A nanobody against a DUF2452 domain protein

The surface this nanobody covers combines a helix with neighbouring strands and loops, where nonpolar side chains lie among charged ones. It belongs to a DUF2452 domain-containing protein from the FCB group of bacteria. Every structure and binding outcome described here is computed, not measured.

Target sequence: MKKKPDNVADKPSILPYGTNVGAPAIKPNDVGVWRSEKIIKTNQYFEAKFNEIKEDYKKLIENYEWNKLVYASDFKFEPEKGKIYFLYQKKDETLFLSLIEPDMWDKIFVGAFKLDSENKWIKLEKVE

Starting nanobody: EVQLVESGGGLVQAGGSLRLSCVASGILFFSLFMAWYRQPPGNERDWVATIPDDSKQYADSVKGRFTVSRDNAKNTLYLQMNSLEPEDTATYYCWDFNPKIWGQGTLVTVSS

Predicted starting complex, target first:
């Protein structure tokens, strides 16, 4: 599998002005300025769209990694869809899933998860 | 191949501070869930702190003195250790829960 670079934008967010080398025979200043301004605005637009996609990709990877961890954790029951389960860490680096809420015992709490209709584990965010 | 490299250990006087770093290299995908462990001389490895996303968990013996944090842009896990005590003397390891790897460790010695 090909490694994806983490960056399209490390340096390309700054485009050189005047990329029209060879200066055409008719070069109105207004045409050159207009083109440079549009290139800048166009780059700004695509940079913003790229950042949106980058954030979505990060969320997808986070969800995927949590699913790997939950499915690899120790549990001896079949989880029910829509029910909340709590992931805990043992001091020996292993993880286990339980119905017991974190304030009912002193286990190392990792996070709360709910199994959705597509069998994906959804990490529930902390509520104040 | 993924590798974790700890640094920042050393000799420090009681009451002092150190900051440990754990740099992940060779990671092709995001690593969410990491922890710090320590192994005192002649003893078993003990859990110190875990950072599973937005939530931080600490062993009781270090709570209030140690702070774990993460810099996602640098792929680095930190452990800020304040008010160090001789009992904190240990080799400190970082652990990545996926792909389940240990760093090589960094020695912290706290003299009285």
């Amino acid at each position: 599998m090909k490694k994806k670079p983490d960056n399209v934008a490390d340096k390309p967010s700054i485009l050189p002005y005047g990329t029209n080398v060879g200066a055409p025979a008719i070069k109105p200043n207004d045409v050159g300025v207009w083109r440079s301004e549009k290139i800048i605005k166009t780059n700004q637009y695509f940079e913003a769209k790229f950042n949106e996609i980058k954030e979505d990709y990060k969320k997808l990877i986070e969800n995927y990694e949590w699913n790997k961890l939950v499915y690899a954790s120790d549990f001896k029951f079949e989880p029910e869809k829509g029910k909340i389960y709590f992931l805990y860490q043992k001091k020996d680096e292993t993880l286990f899933l339980s119905l017991i809420e974190p304030d009912m015992w002193d286990k190392i709490f990792v996070g709360a998860f709910k199994l959705d209709s597509e069998n994906k584990w959804i990490k529930l965010e902390k509520v104040e | 191949e993924v590798q974790l490299v700890e640094s920042g250990g050393g000799l420090v006087q009681a009451g002092g501070s150190l900051r440990l770093s754990c740099v992940a290299s060779g990671i092709l995908f995001f690593s969410l869930f990491m922890a710090w462990y320590r192994q005192p001389p002649g003893n078993e490895r003990d859990w110190v702190a875990t950072i599973p996303d937005d939530s931080k968990q600490y062993a009781d013996s270090v709570k209030g003195r140690f702070t774990v944090s993460r810099d996602n842009a640098k792929n680095t896990l930190y452990l800020q250790m304040n008010s160090l005590e001789p009992e904190d003397t240990a080799t400190y390891y970082c652990w990545d829960f996926n792909p389940k790897i240990w760093g090589q460790g960094t020695l912290v010695t706290v003299s009285s």

Numbering runs sequentially along each chain, not by an antibody scheme. Initially, binder Phe33 in CDR1 rests against target Trp66, Leu69, Leu95 and Val110. Binder Tyr37 and Thr50 hydrogen-bond to target Gln89, while Phe97 in CDR3 lies across target Gln89, Glu93 and Leu95. Each round makes substitutions in the parent sequence, meaning the best binder so far.

If Ser55Trp and Gln57Ile are introduced in CDR2, the predicted verdict is impaired binding. The original residues only graze the target, Ser55 at its Lys126 and Gln57 at its Ile108 and Phe109. The variant has no reliable docked position, so neither substitution can be singled out.

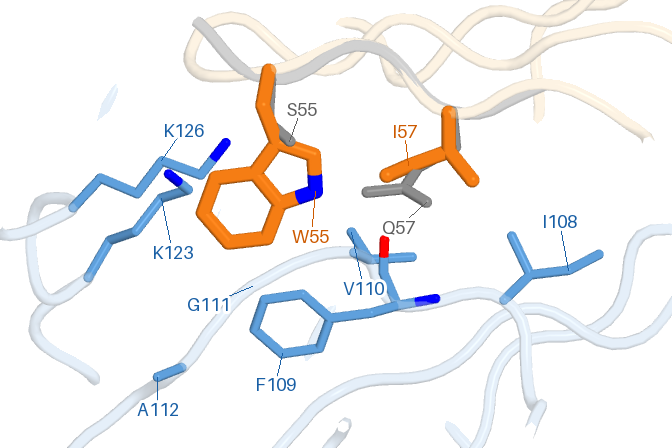
Ser55Trp and Gln57Ile overlaid on the earlier pose near target Ile108, Phe109 and Lys126, with old side chains gray, new ones orange and target residues blue. Only one of the repeated predictions is pictured each time, with dashes for its possible hydrogen bonds; the text follows the consensus of the predictions, so the two can differ.

A binder carrying Phe29Leu, Asp53Ser and Trp95Tyr roughly matches the parent sequence in predicted binding. In CDR3, Tyr95 lies against target Glu93 as tryptophan does, suggesting that either ring serves. Binder position 29 still makes no stable contact, and position 53 gives up only a faint one with target Lys123. The parent stays.

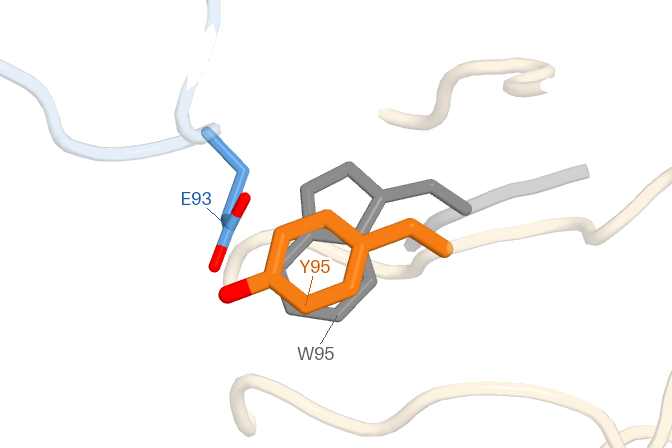
Trp95Tyr beside target Glu93.

Swapping in Phe30Ser is expected to make a stronger binder. The CDR1 phenylalanine leans on target Ile61 and Glu62, whereas serine has no lasting partner. Elsewhere, binder Thr50 settles against target Gln89, and binder Gln57 against target Ile108. Removing the ring may let the rest of the interface seat better, and Ser30 is carried forward.

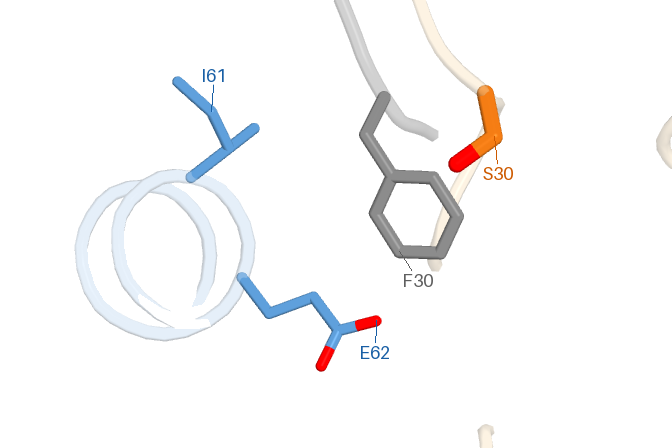
Phe30Ser beside target Ile61 and Glu62.

The Asp54Trp variant is predicted to associate far less readily than the parent sequence. Asp54 in CDR2 has no persistent contact, yet replacing it leaves no dependable pose. The contacts do not explain this, though a large nonpolar ring may suit this charged edge poorly.

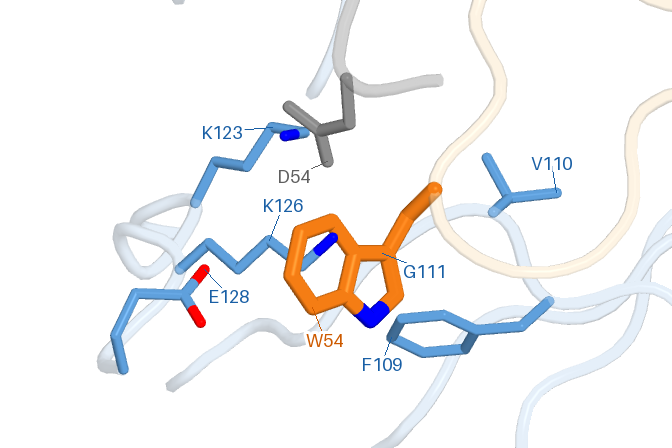
Asp54Trp overlaid on the earlier pose near target Val110, Lys123 and Lys126.

For Phe29Tyr with Pro99Arg, the prediction is improved binding. Binder position 29 trades a light touch on target Ile61 for one on target Lys58. In CDR3, Arg99 just reaches target Glu65, which proline does not. Opposite charges could help, but the contacts are faint and the two effects cannot be separated. Both substitutions join the parent sequence.

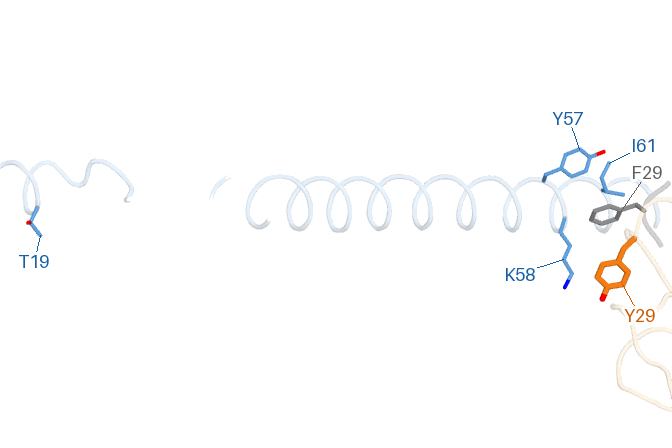
Phe29Tyr near target Tyr57, Lys58 and Ile61.

If Leu32Pro is introduced, binding is expected to suffer. In this parent, Leu32 of CDR1 has no regular partner. Proline fits against target Glu65 and Trp66, and binder Asn98 gains a hydrogen bond to the backbone of that glutamate. These added contacts do not account for the decline, and leucine stays.

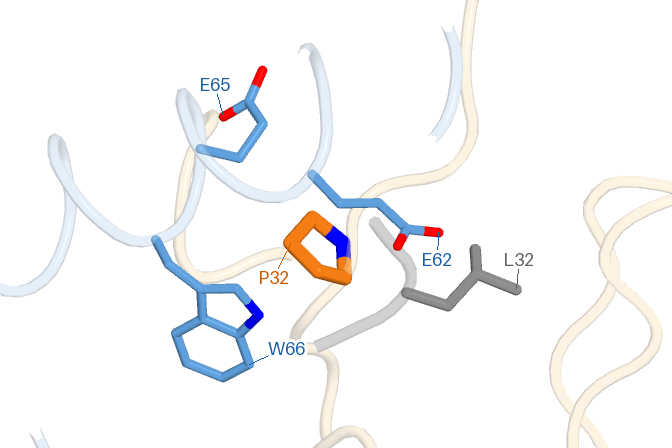
Leu32Pro beside target Glu62, Glu65 and Trp66.

With Leu28Val, Tyr29Ile and Ser30Asp in CDR1, the binder underperforms the parent sequence in the prediction. Position 28 remains out of contact, and Ile29 leans on target Ile61 instead of brushing target Lys58. Ser30 skims target Ile61, Glu62 and Glu65, but aspartate only grazes target Lys58. Its charge may be unwelcome near those glutamates, although it is not tested alone.

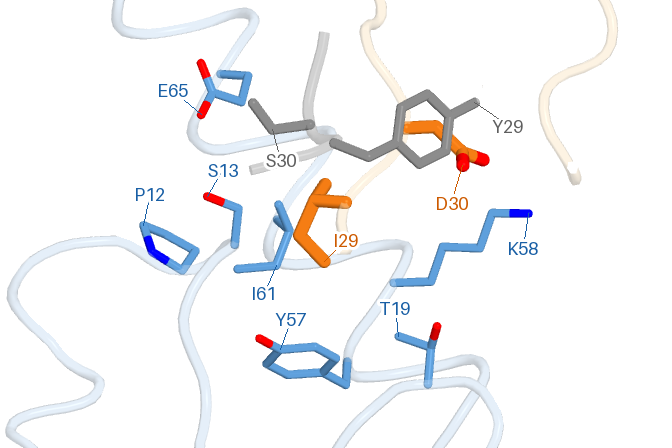
Tyr29Ile and Ser30Asp near target Lys58, Ile61 and Glu65.

Swapping in Pro52Leu and Phe97Leu leaves a much weaker predicted binder. In CDR2, Leu52 adds target Trp66 to proline's contact with target Val110. Leu97 keeps target Glu93 but lets go of target Gln89 and Leu95. The binder shifts, and its Tyr37 loses the hydrogen bond to target Gln89. Losing the broad ring at 97 is a plausible cause, but the change at 52 may contribute.

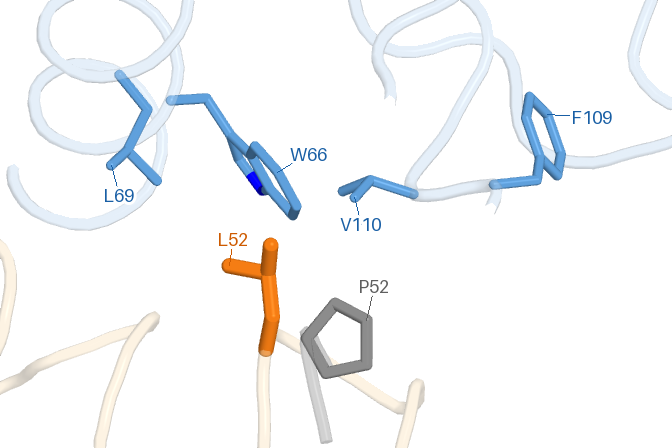
Pro52Leu near target Trp66 and Val110.

The variant with Leu28Ile, Asp53Tyr and Arg99Asp is expected to associate less readily than the parent sequence. Binder Asp53 by now forms a salt bridge with target Lys123, which tyrosine exchanges for contact with target Trp66. Asp99 grazes target Lys68 instead of target Glu65, and position 28 stays clear. The loss of favorable charge pairing may outweigh the new aromatic contact.

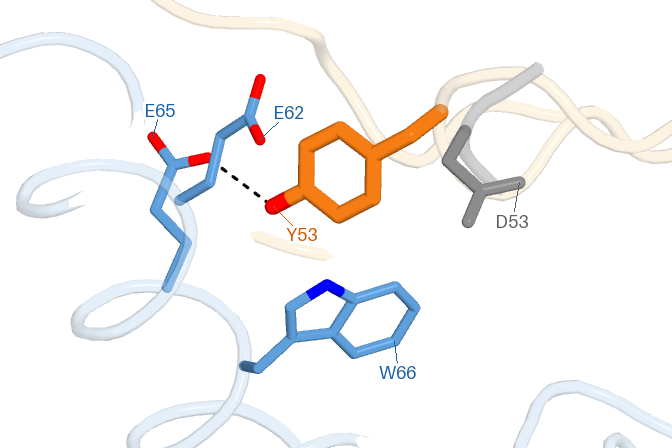
Asp53Tyr near target Glu62, Glu65 and Trp66, with the old binder overlaid on the new pose.

For Gln57Asn, the computed result is poorer binding. Binder Gln57 rests on target Ile108, while asparagine, one methylene shorter, scarcely reaches it or target Phe109. Binder Leu32 gains helix contacts, but binder Phe33 loses target Leu69 and Leu95. Glutamine's reach seems to help hold the binder in register.

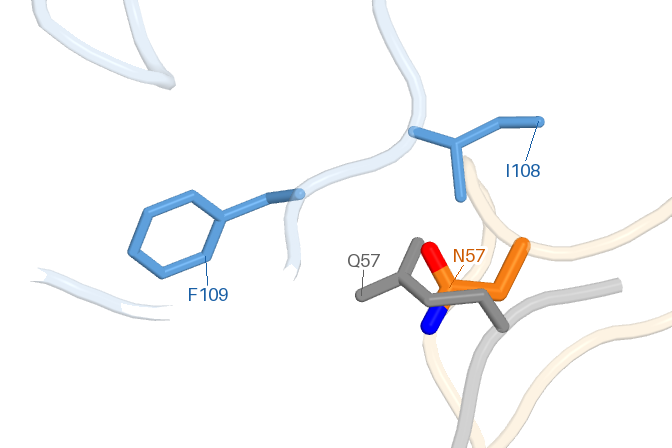
Gln57Asn beside target Ile108 and Phe109.

If Phe33Trp is introduced, the predicted verdict is severe impairment. Tryptophan keeps target Val110 and adds a hydrogen bond to target Gln89, but loses target Trp66, Leu69 and Leu95. The larger ring probably cannot settle into this hydrophobic pocket, and one polar bond appears to be poor compensation.

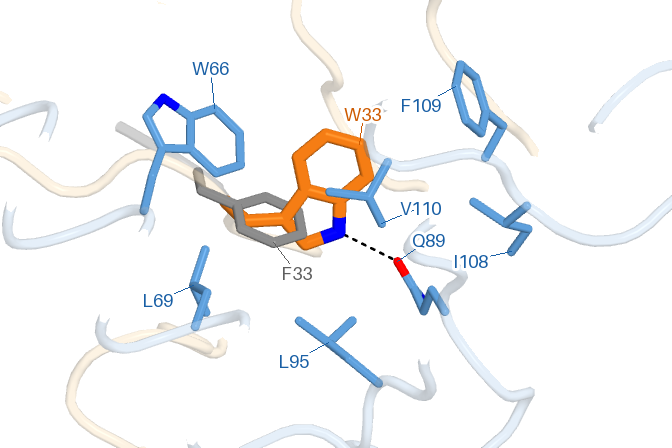
Phe33Trp among target Trp66, Leu69, Gln89, Leu95 and Val110.

A binder carrying Phe33Lys and Asp53Tyr falls far short of the parent sequence in predicted binding, with no credible pose. It gives up both the phenylalanine in the pocket and the salt bridge to target Lys123. Tyr53 still allows docking in the earlier variant, so suspicion falls on lysine, whose charge would be costly to bury.

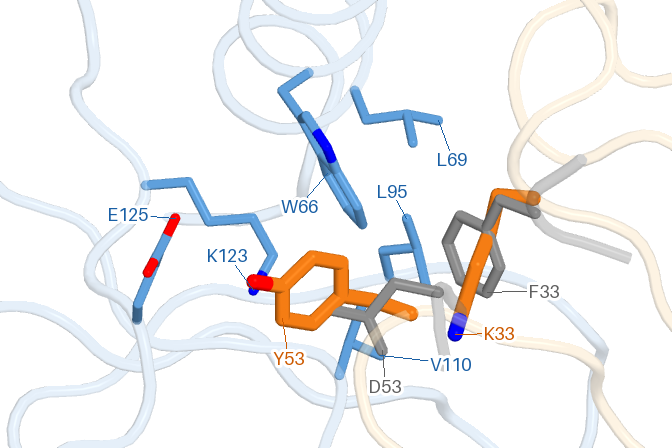
Phe33Lys and Asp53Tyr with target Trp66, Leu69, Leu95, Val110 and Lys123.

Swapping in Leu28Ala, Thr50Tyr and Trp95Met is expected to weaken binding greatly, and no trustworthy pose emerges. Binder Leu28 has no stable contact to lose, but Thr50 in CDR2 hydrogen-bonds to target Gln89 and Trp95 covers target Glu93. Tyrosine may crowd the threonine's site, and methionine lacks a flat ring. Their shares remain unknown.

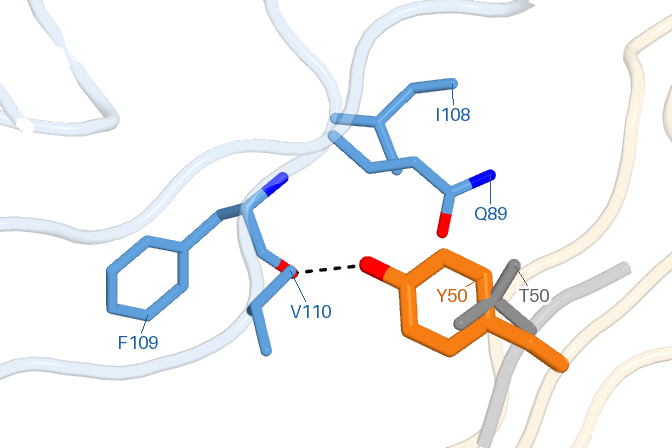
Thr50Tyr near target Gln89, Ile108 and Val110.

The variant with Pro52His and Ser55Gln associates less readily than the parent sequence, by prediction. His52 keeps target Val110, hydrogen-bonds to its backbone and reaches target Trp66, while position 55 stays unengaged. However, binder Thr50 and Gln57 lose their snug fit against target Gln89 and Ile108, respectively. Extra bulk at 52 may unsettle its CDR2 neighbours.

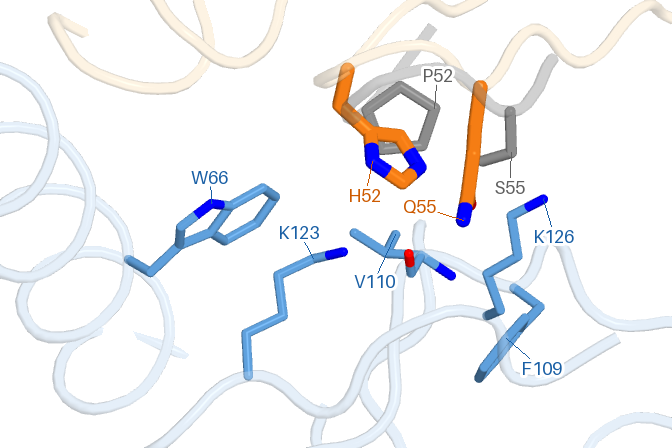
Pro52His and Ser55Gln near target Trp66, Phe109 and Val110.

For Leu32Pro, Phe33Leu and Asn98Val, the prediction is greatly improved binding. Pro32 meets target Glu65 and Trp66, and Leu33 keeps all of phenylalanine's pocket partners. In CDR3, Val98 gives up asparagine's hydrogen bond to target Glu65 but lies against both that residue and target Leu69. Binder Tyr29 gains target Tyr57, and the salt bridge to target Lys123 passes from binder Asp53 to Asp54. Since Pro32 alone is unfavorable, the gain presumably comes from the other two substitutions or from the combination, perhaps as a closer nonpolar fit. All three are carried forward.

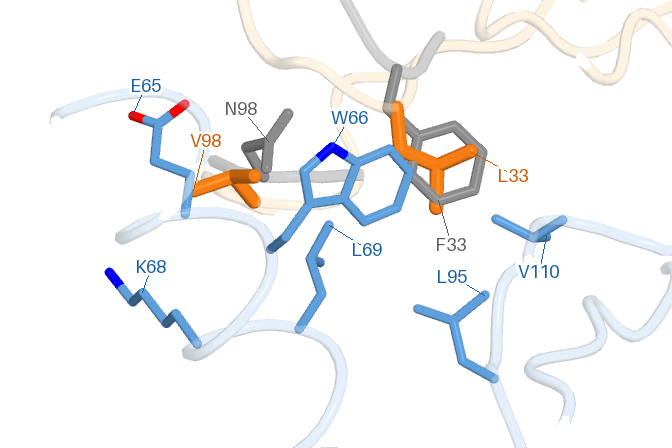
Phe33Leu and Asn98Val among target Glu65, Trp66, Leu69, Leu95 and Val110.

If Gln57Trp, Phe97Ser and Arg99His are introduced, binding is predicted to be badly impaired. Trp57 retains contact with target Ile108 and Phe109 and hydrogen-bonds to the latter's backbone. Ser97, however, abandons target Gln89, Glu93 and Leu95, and His99 loses the salt bridge that Arg99 now makes with target Glu65. The two CDR3 losses probably outweigh any benefit at 57, and the parent stands.

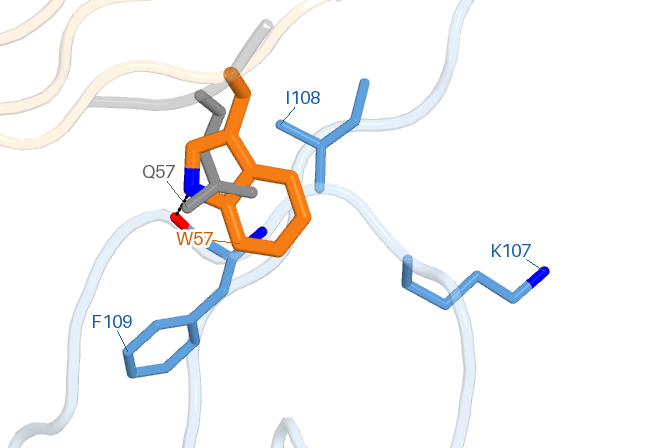
Gln57Trp beside target Lys107, Ile108 and Phe109.

The best design overall carries Phe29Tyr, Phe30Ser, Leu32Pro, Phe33Leu, Asn98Val and Pro99Arg. Its interface is modelled with confidence, and its predicted binding is far better than that of the starting nanobody.

Final sequence: EVQLVESGGGLVQAGGSLRLSCVASGILYSSPLMAWYRQPPGNERDWVATIPDDSKQYADSVKGRFTVSRDNAKNTLYLQMNSLEPEDTATYYCWDFVRKIWGQGTLVTVSS

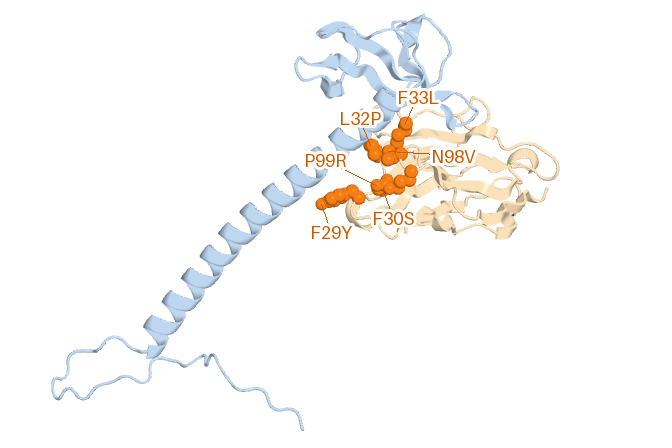
The whole final complex, with the target pale blue, the binder pale orange and side chains that differ from the start as orange spheres.

The predictions favor a moderately sized nonpolar side chain at binder position 33, leucine or phenylalanine, in the pocket of target Trp66, Leu69, Leu95 and Val110. In the best design, compact Pro32 and Val98 flank that leucine. Around target Gln89 and Glu93, the favored binders keep Phe97, an aromatic ring at 95 and hydrogen bonds from Tyr37 and Thr50. At the margins they have a small serine at 30, proline at 52 and Gln57 reaching target Ile108, with Arg99 paired to target Glu65 and a CDR2 aspartate to target Lys123.

The predictions argue against tryptophan at binder position 33 or 54, asparagine at 57 and Pro32 on its own. On the weaker evidence of combined substitutions, they also disfavor charge at 33, extra bulk at 50 or 52 and loss of the ring at 97.